# Shaping a nanobody interface against the flavin reductase RutF

Target sequence: MEHSVCISRADIDDMDRVHRLKLINGLSGFKSANLIGTGSKEDGENLAVFSSFIHLGSDPPLLGCILRPNTVPRHTWNNIKSEGWYTVNHINEDIYEQAHQTSGKYHKEISEFDVSDLTPWYSKKCTAPYVNESRINIGLKPIEKHMIEANQTMLLVGSIQEVWLNRSFIDTDGFLDIEKAGTVAVSGLDGYHSTSLLDKLDYVRVENEKSREEKE

Starting nanobody sequence: EVQLLESGGGLVQAGDSLRLSCAASGRREGAILMGWFRQAPGKEREFVAAIKRSRETEYYADSVKGRFTISRDNAKNTVYLQMNSLKPEDTAIYYCAALVRPSTPGGRLKGPEYYWGQGTQVTVSS

Predicted complex (target, then binder):
Amino acid sequence: MEHSVCISRADIDDMDRVHRLKLINGLSGFKSANLIGTGSKEDGENLAVFSSFIHLGSDPPLLGCILRPNTVPRHTWNNIKSEGWYTVNHINEDIYEQAHQTSGKYHKEISEFDVSDLTPWYSKKCTAPYVNESRINIGLKPIEKHMIEANQTMLLVGSIQEVWLNRSFIDTDGFLDIEKAGTVAVSGLDGYHSTSLLDKLDYVRVENEKSREEKE
Amino acid sequence: EVQLLESGGGLVQAGDSLRLSCAASGRREGAILMGWFRQAPGKEREFVAAIKRSRETEYYADSVKGRFTISRDNAKNTVYLQMNSLKPEDTAIYYCAALVRPSTPGGRLKGPEYYWGQGTQVTVSS
């Protein structure tokens, strides 16, 4: 390496607040970019950008996300509890600016759908609003919550109940091609990125003992 | 800039009704919502009601649901707050507010901002 620097914990603690925020939020790399739909048609519709969604498992099919108690989690979590449903909607290259506007501090009675000019819609089963302009929509029920004591955040575990998408986004081998959907990634708090697939690599196989024994 | 002028405040008895008006003038092209907030002495400003520029969406604070009705006359660029069954707890300065997205021709979409009127006093005596 031509050059490197160590930024120690002490250095981080002494950093200007804005510089520290930008550095630390960038260290986790590219993150998923989603809109969470909460509430209901009758009780008010809410929408927020989240970049903390993570894969938790395929069987059962689970997604996780982090909710912070001192941000809009009062609206988000309370709506999830009362309805028993929430939605996750991929942010795409056509709507990322509108989605970003949902991060503003609006009064709780004002719907972020109106602020962003995004359109809610509902399936027969899900009581929470989906985003019409999103091309991959996921309906979830909350099943677990876990407190992270280090900073008093909550990990919410959601059980995937339904997925809405154009079938053309699923390749013949089952690969979900989110680039066809125009799905974007986020870096830091505000960097939105298109992606380019580098490669789809084969499963790494190691010759098993059974196969070797048969050769012999 | 958007300018907002409130009228209709006054002194009334508990149980009475009042109708507030908010006339909007100036540049209104990015207005998403118009509505009302109120501030009682010694308290923080709180949301009361809002209406989307289309007539499809009305928002109300829980404390006023069923008693207050927000409406709009687009020809006059005026938003109304009909306040029925007034209580002493409704005593406050009522501020008209507009949530407006700035115009950015050829530029990036900017976040909406609140614009505020001067306020009109509503006093409800018991």

The target was RutF, an NADH-FMN oxidoreductase of the DIM6/NTAB flavin reductase family from Balneolaceae. Its site combined helical residues (E97, Q98, Q101 and F113 to V115), loop residues (Y106, H107, E109 to S111 and D117 to P120) and the strand residue E45. This surface was rich in acidic side chains, with a few hydrophobic ones among them.

All complexes described here were modeled, and the binding outcomes drawn from them were predictions rather than measurements. Each variant was built on the best design so far, the current lead, and compared with it. Edits always refer to the binder, and numbering runs sequentially along each chain, not by an antibody scheme.

## The CDR loops around target Q101 to V115

The first variant was S54R/R101F. Binder S54, in CDR2, had no steady partner, while R101, in CDR3, hydrogen-bonded to the backbone of target V115. The pair was predicted to be severely damaging, and the binder could not be placed reliably. Phenylalanine cannot donate arginine's side-chain hydrogen bond, a plausible cause, although this variant did not separate the edits.

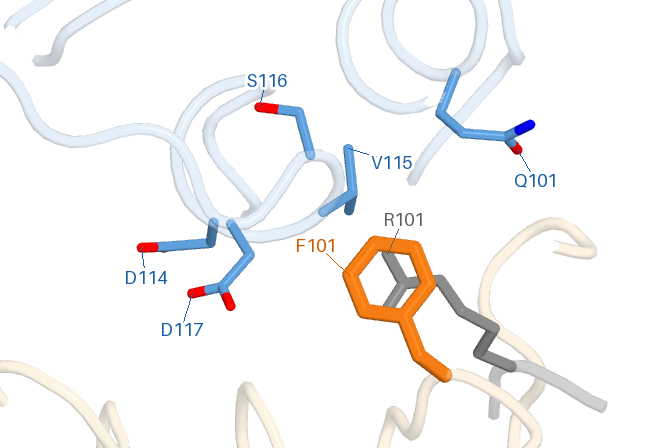
R101F near target Q101, D114 and V115, with the old side chain in gray, the new one in orange and target residues in blue. These views use one predicted model apiece and draw its polar contacts as dashes; the text follows the consensus of the predictions, so the two can differ.

Y114H changed a CDR3 tyrosine that only grazed target H107 and I110. It scored far below the current lead and gave no dependable binding geometry. Such light contacts hardly explained the loss; the larger ring may also have supported the shape of CDR3.

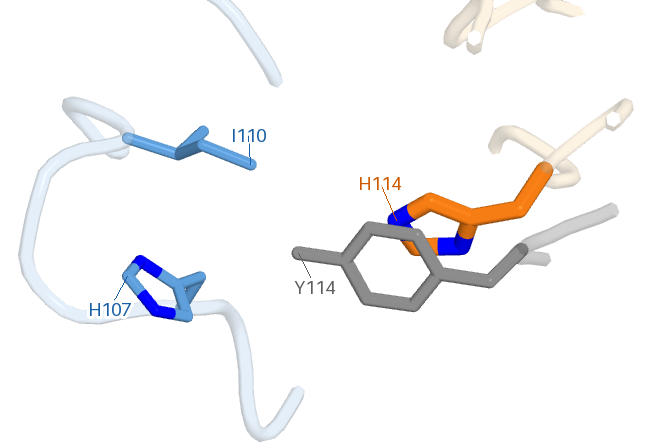
Y114H beside target H107 and I110.

G111S/P112R altered adjacent CDR3 residues. The backbone of binder G111 hydrogen-bonded to target Q101, and binder P112 rested against target Y106 and V115. The variant was predicted to be highly damaging, with its placement uncertain. Glycine permits unusual backbone angles and proline restricts them, so replacing both may have disrupted a turn.

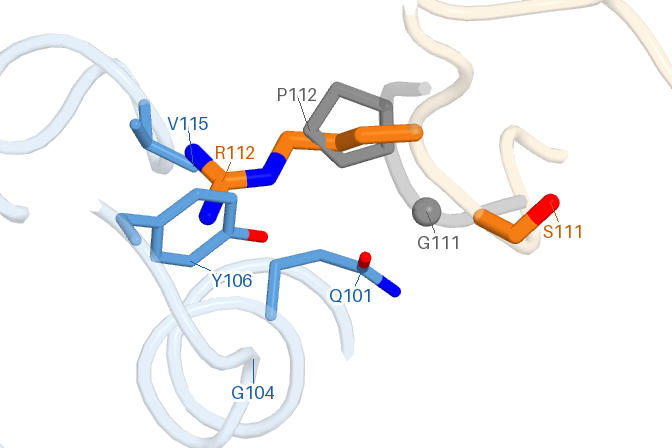
G111S/P112R laid onto the earlier design's pose, with target Q101, Y106 and V115.

In CDR1, G30S added a small polar side chain where the binder had no lasting target contact. It scored below the current lead, and no convincing complex emerged. Direct contacts offered no explanation, though the loop may have needed glycine's flexibility.

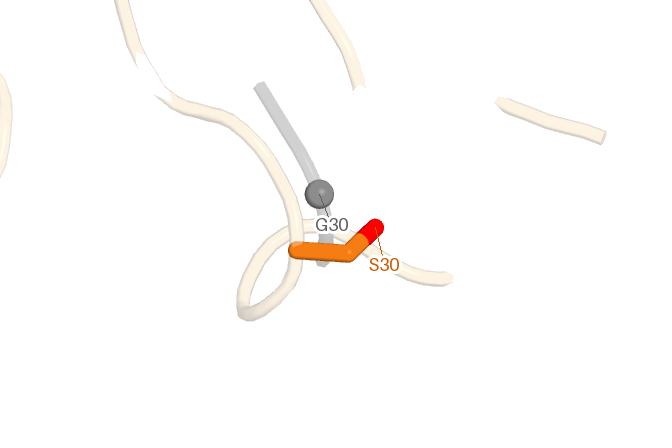
G30S, with no target residue close enough to be drawn.

P112I replaced only the proline that lay against target Y106 and V115. It was predicted to be strongly damaging and left the binding mode unresolved. Since isoleucine is also nonpolar, the result suggested that proline's compact ring or backbone constraint mattered more than hydrophobicity alone.

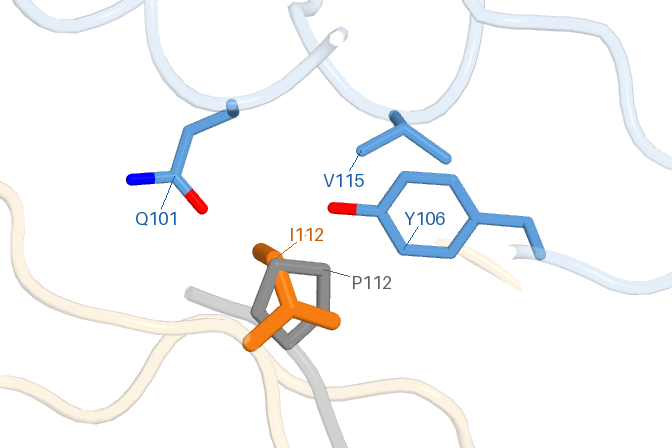
P112I near target Q101, Y106 and V115.

Binder I32, in CDR1, leaned against target D114, and I32T gave it a smaller, more polar side chain. This scored far below the current lead, without a trustworthy pose. Both residues branch at the beta carbon, so the loss of nonpolar bulk was a likely culprit.

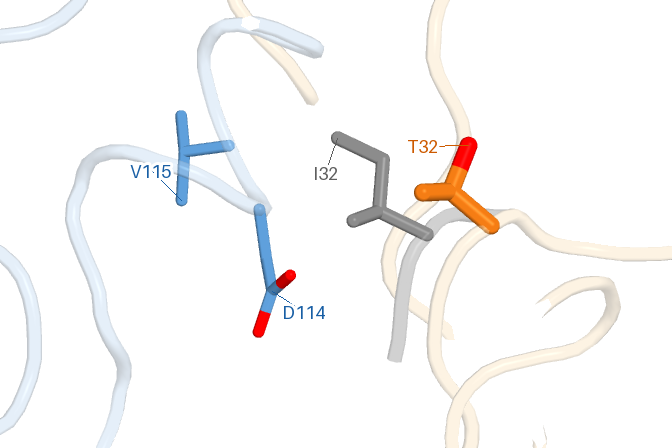
I32T beside target D114 and V115.

G111N changed only the glycine whose backbone bonded to target Q101. The edit was predicted to be damaging, and the complex was poorly defined. Asparagine retains the backbone groups needed for that bond, so its side chain may instead have crowded or reshaped the turn.

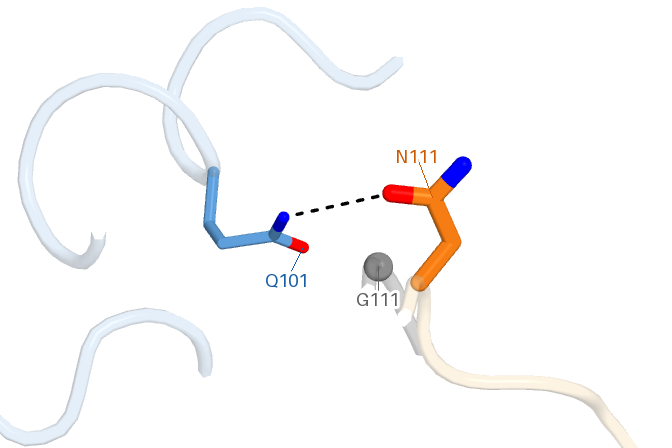
G111N beside target Q101.

Y114K put a flexible cation in place of the tyrosine that brushed target H107 and I110. The variant scored far below the current lead, still the starting design, and found no clear position on the target. Together with Y114H, it suggested that neither a smaller ring nor a charged chain could stand in for tyrosine's broad aromatic face.

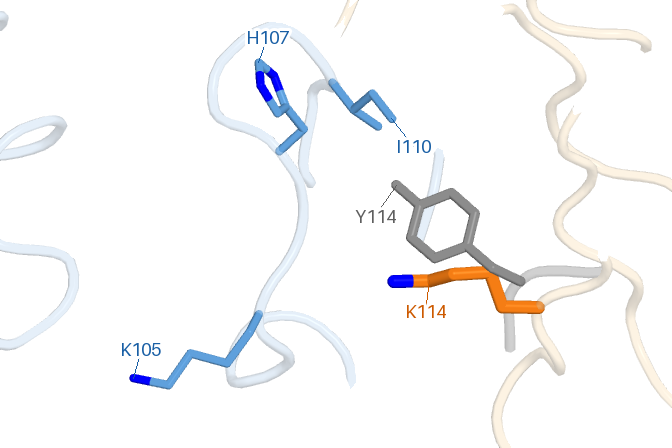
Y114K laid onto the earlier design's pose, with target K105, H107 and I110.

## CDR2 and the surface around target D114

K52S/S54R removed one positive charge from CDR2 and introduced another. Binder K52 had lain against target D114 and formed a salt bridge with it, whereas binder S54 had no stable contact. The pair was predicted to be advantageous and became the current lead.

Binder S52 still touched target D114, now with a hydrogen bond. Binder R54 lay along target D117 and hydrogen-bonded to its backbone and to target T119. The unedited binder R55 gained salt bridges with target E45 and D114, and contact with target P120. In exchange, binder G111 lost its bond to target Q101, and binder P112 loosened from target V115.

A shorter residue at position 52 may have let both arginines reach this acidic patch, where their guanidinium groups could pair with carboxylates and backbone carbonyls. Neither edit was tested alone, so the credit belonged to the pair.

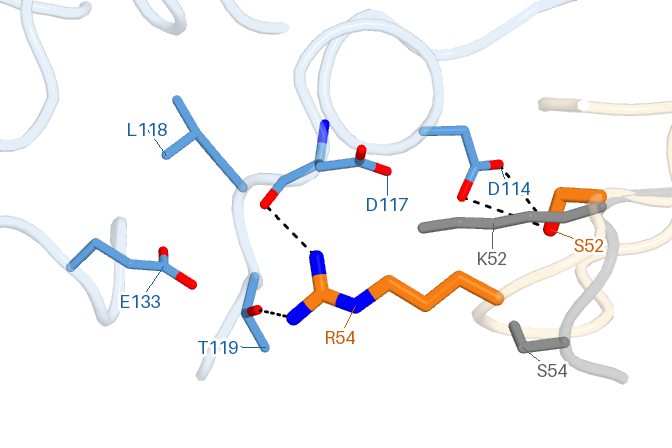
K52S/S54R with the old binder laid onto the new pose, near target D114, D117, L118 and T119.

## CDR3 and CDR1, from contact face to periphery

R101F/P112M came next. In the current lead, binder R101 touched and hydrogen-bonded to target Q101 and also bonded to the backbone of target V115. Binder P112 only skimmed target Q101, Y106 and V115. The variant scored below the current lead.

Binder F101 kept contact with target Q101 but made no hydrogen bonds, and binder M112 met target Q101 and V115. Elsewhere, binder Y59 gained packing against target D114, while binder L109 parted from target Q98. The added packing apparently did not repay the loss of arginine's bonds, proline's rigidity, or both.

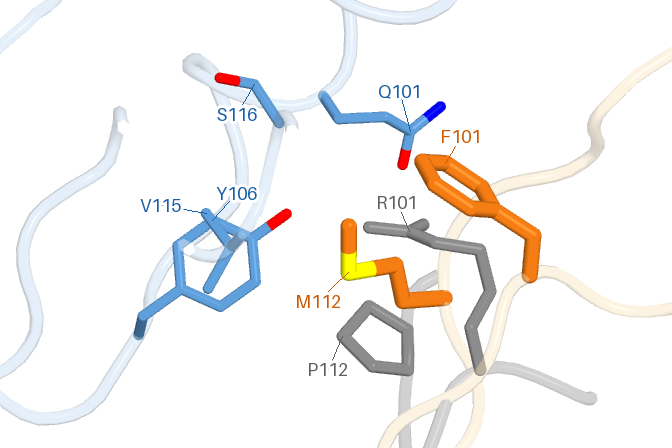
R101F/P112M near target Q101, Y106 and V115.

L33G/R108G removed the side chains of a CDR1 leucine that sat against target I110 and a CDR3 arginine that by then made only faint contact with target E97. It was predicted to be very damaging, and no reliable arrangement was found. Lost hydrophobic contact or looser loops could have been responsible, and neither edit could be blamed alone.

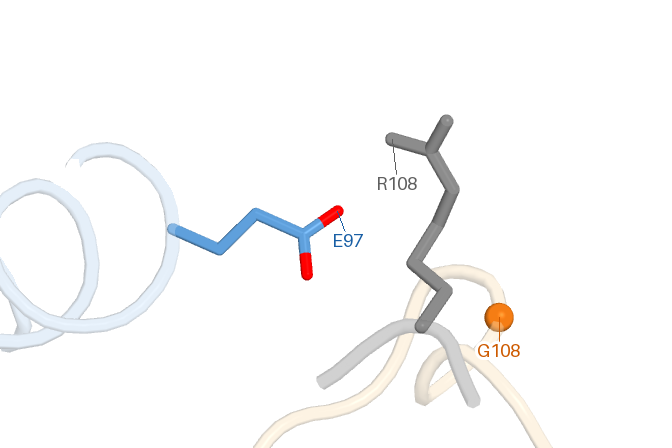
R108G laid onto the earlier design's pose, with target E97.

G106S changed a CDR3 glycine with no consistent target partner. It scored above the current lead and was carried forward with K52S/S54R. The serine made no steady contact either, so the interface did not explain the gain. It may have limited the loop's flexibility in a useful way.

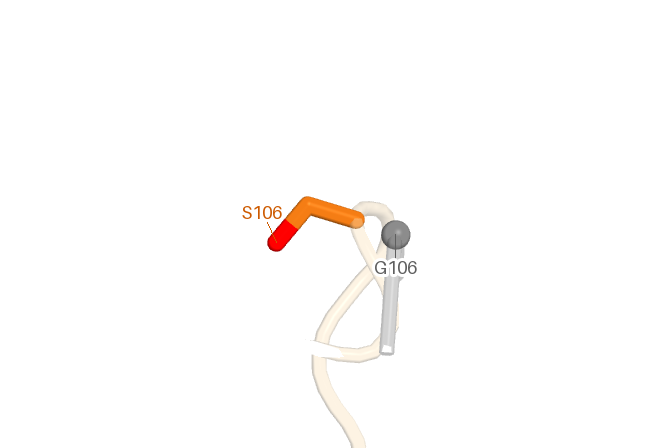
G106S, with no target residue near enough to be shown.

A31I enlarged a CDR1 residue that likewise lacked a lasting target contact. The edit was predicted to be advantageous and joined the current lead. Binder I31 found no steady partner, but binder Y114 now pressed against target H107 and hydrogen-bonded to it, while the binder's framework residue F47 lost contact with that histidine. The benefit was probably indirect, perhaps through a change in how CDR1 and CDR3 settled together.

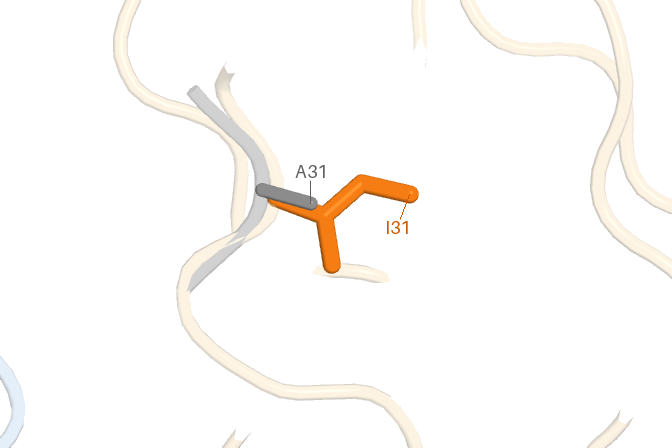
A31I, with no target residue within drawing range.

## Nonpolar side chains facing target E97 to V115

P112M was then made alone, at a proline that now rested on target Y106. It scored far below the current lead. The methionine reached target Q101, Y106 and V115. Binder I32 and L99 also gained contact with target V115 and Y106, respectively, and binder R54 bonded to the backbone of target D117.

However, binder R101 lost its hold on target Q101, and binder L109 lost its backbone hydrogen bond to target E97. New contacts thus did not guarantee a better prediction. Every variant that replaced this proline fared worse, consistent with a role in positioning CDR3.

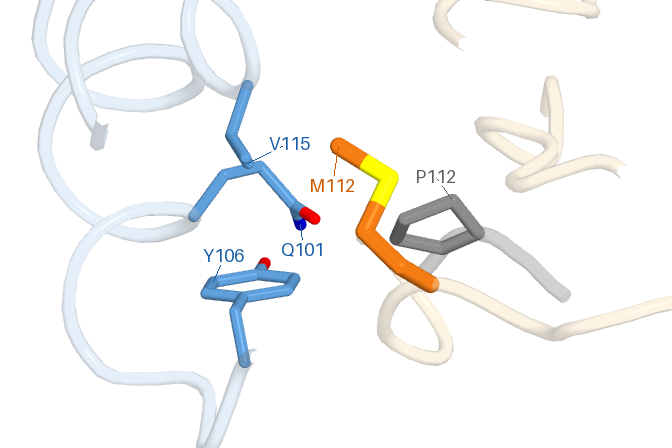
P112M among target Q101, Y106 and V115.

I32T was tried again in the current lead, where the isoleucine only lightly touched target D114 and V115. It was predicted to be severely damaging here too. Binder T32 settled against target V115, binder F47 against target H107 and binder L99 against target Y106, while binder R54 bonded to the backbone of target D117. Yet binder R101 lost its hydrogen bonds to target Q101 and V115, as did the binder L109 backbone to target E97. Isoleucine's nonpolar bulk may have helped hold CDR3 in place.

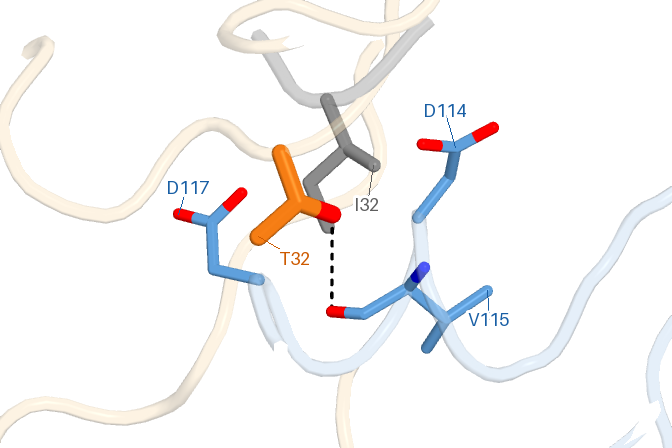
I32T near target D114, V115 and D117.

L33I exchanged the leucine against target I110 for its isomer. The variant scored below the current lead. Binder I33 still met target I110, so the contacts did not account for the drop. Branching closer to the backbone may have given a poorer fit.

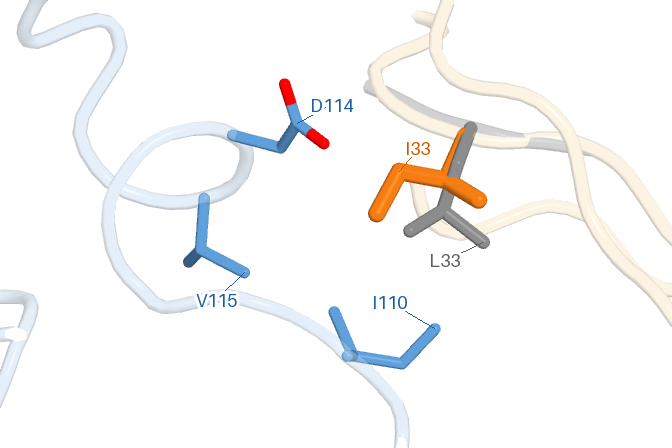
L33I near target I110, D114 and V115.

I32T/L109I edited both CDR1 and CDR3. Binder I32 grazed target D114 and V115, while binder L109 nestled against target E97, Q98 and Q101 and bonded through its backbone to that glutamate. The combination was predicted to be highly damaging.

The pose shifted. Binder T32 touched target V115 and hydrogen-bonded to its backbone, but binder I109 had no stable contact. Binder F47 left target I110, binder Y59 lost packing against target S111, and binder R54 lost its bond to the backbone of target L118. Isoleucine may have fitted the target helix poorly, but I32T alone had already been very costly, so the share due to L109I was unknown.

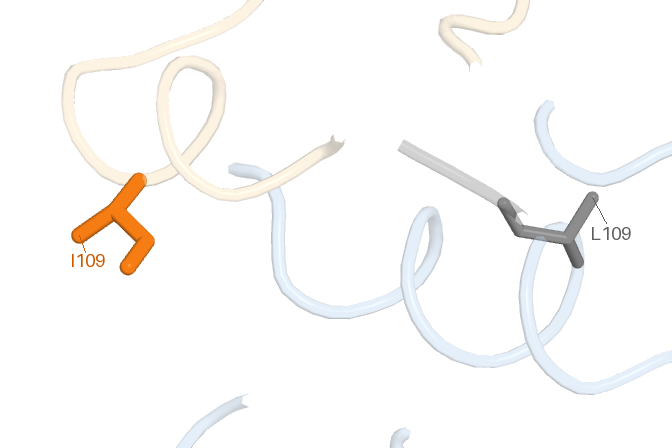
L109I with the old binder laid onto the new pose, and no target residue close enough to be drawn.

## The interface as a whole

The best design carried A31I/K52S/S54R/G106S. It scored far above the starting nanobody, and its interface was predicted with moderate confidence.

Final sequence: EVQLLESGGGLVQAGDSLRLSCAASGRREGIILMGWFRQAPGKEREFVAAISRRRETEYYADSVKGRFTISRDNAKNTVYLQMNSLKPEDTAIYYCAALVRPSTPSGRLKGPEYYWGQGTQVTVSS

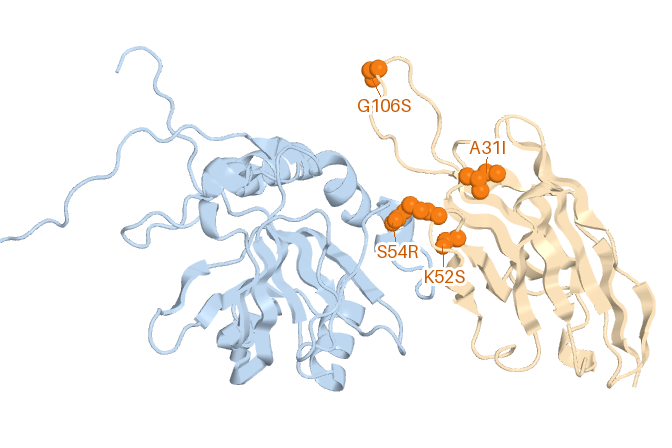
The final complex, with the target in pale blue, the binder in pale orange and side chains that differ from the start as orange spheres.

Against the target's acidic patch, the predictions favored a CDR2 that combined hydroxyl groups with arginines. Binder S52, T57 and Y59 hydrogen-bonded to target D114. Binder R54 formed a salt bridge with target D117 and bonded to target L118 and T119, while binder R55 paired with target E45 and D114.

Along the target loop from H107 to S111, they favored nonpolar and aromatic side chains. Binder L33 met target I110, binder F47 and Y59 covered target E109 and I110, and binder F37 and Y114 met target H107. In CDR3, they favored a hydrogen-bonding arginine at 101 for target Q101 and V115, proline at 112 against target Y106 and, less certainly, leucine at 109 against the helix bearing target E97.

Away from close contact, the predictions favored isoleucine at binder positions 31 and 32 and serine at 106. They argued against replacing binder G30, G111, P112 or Y114, against threonine at 32, and against trading CDR3's hydrogen bonds for extra packing. Even a change of branching, as in L33I, carried a predicted cost.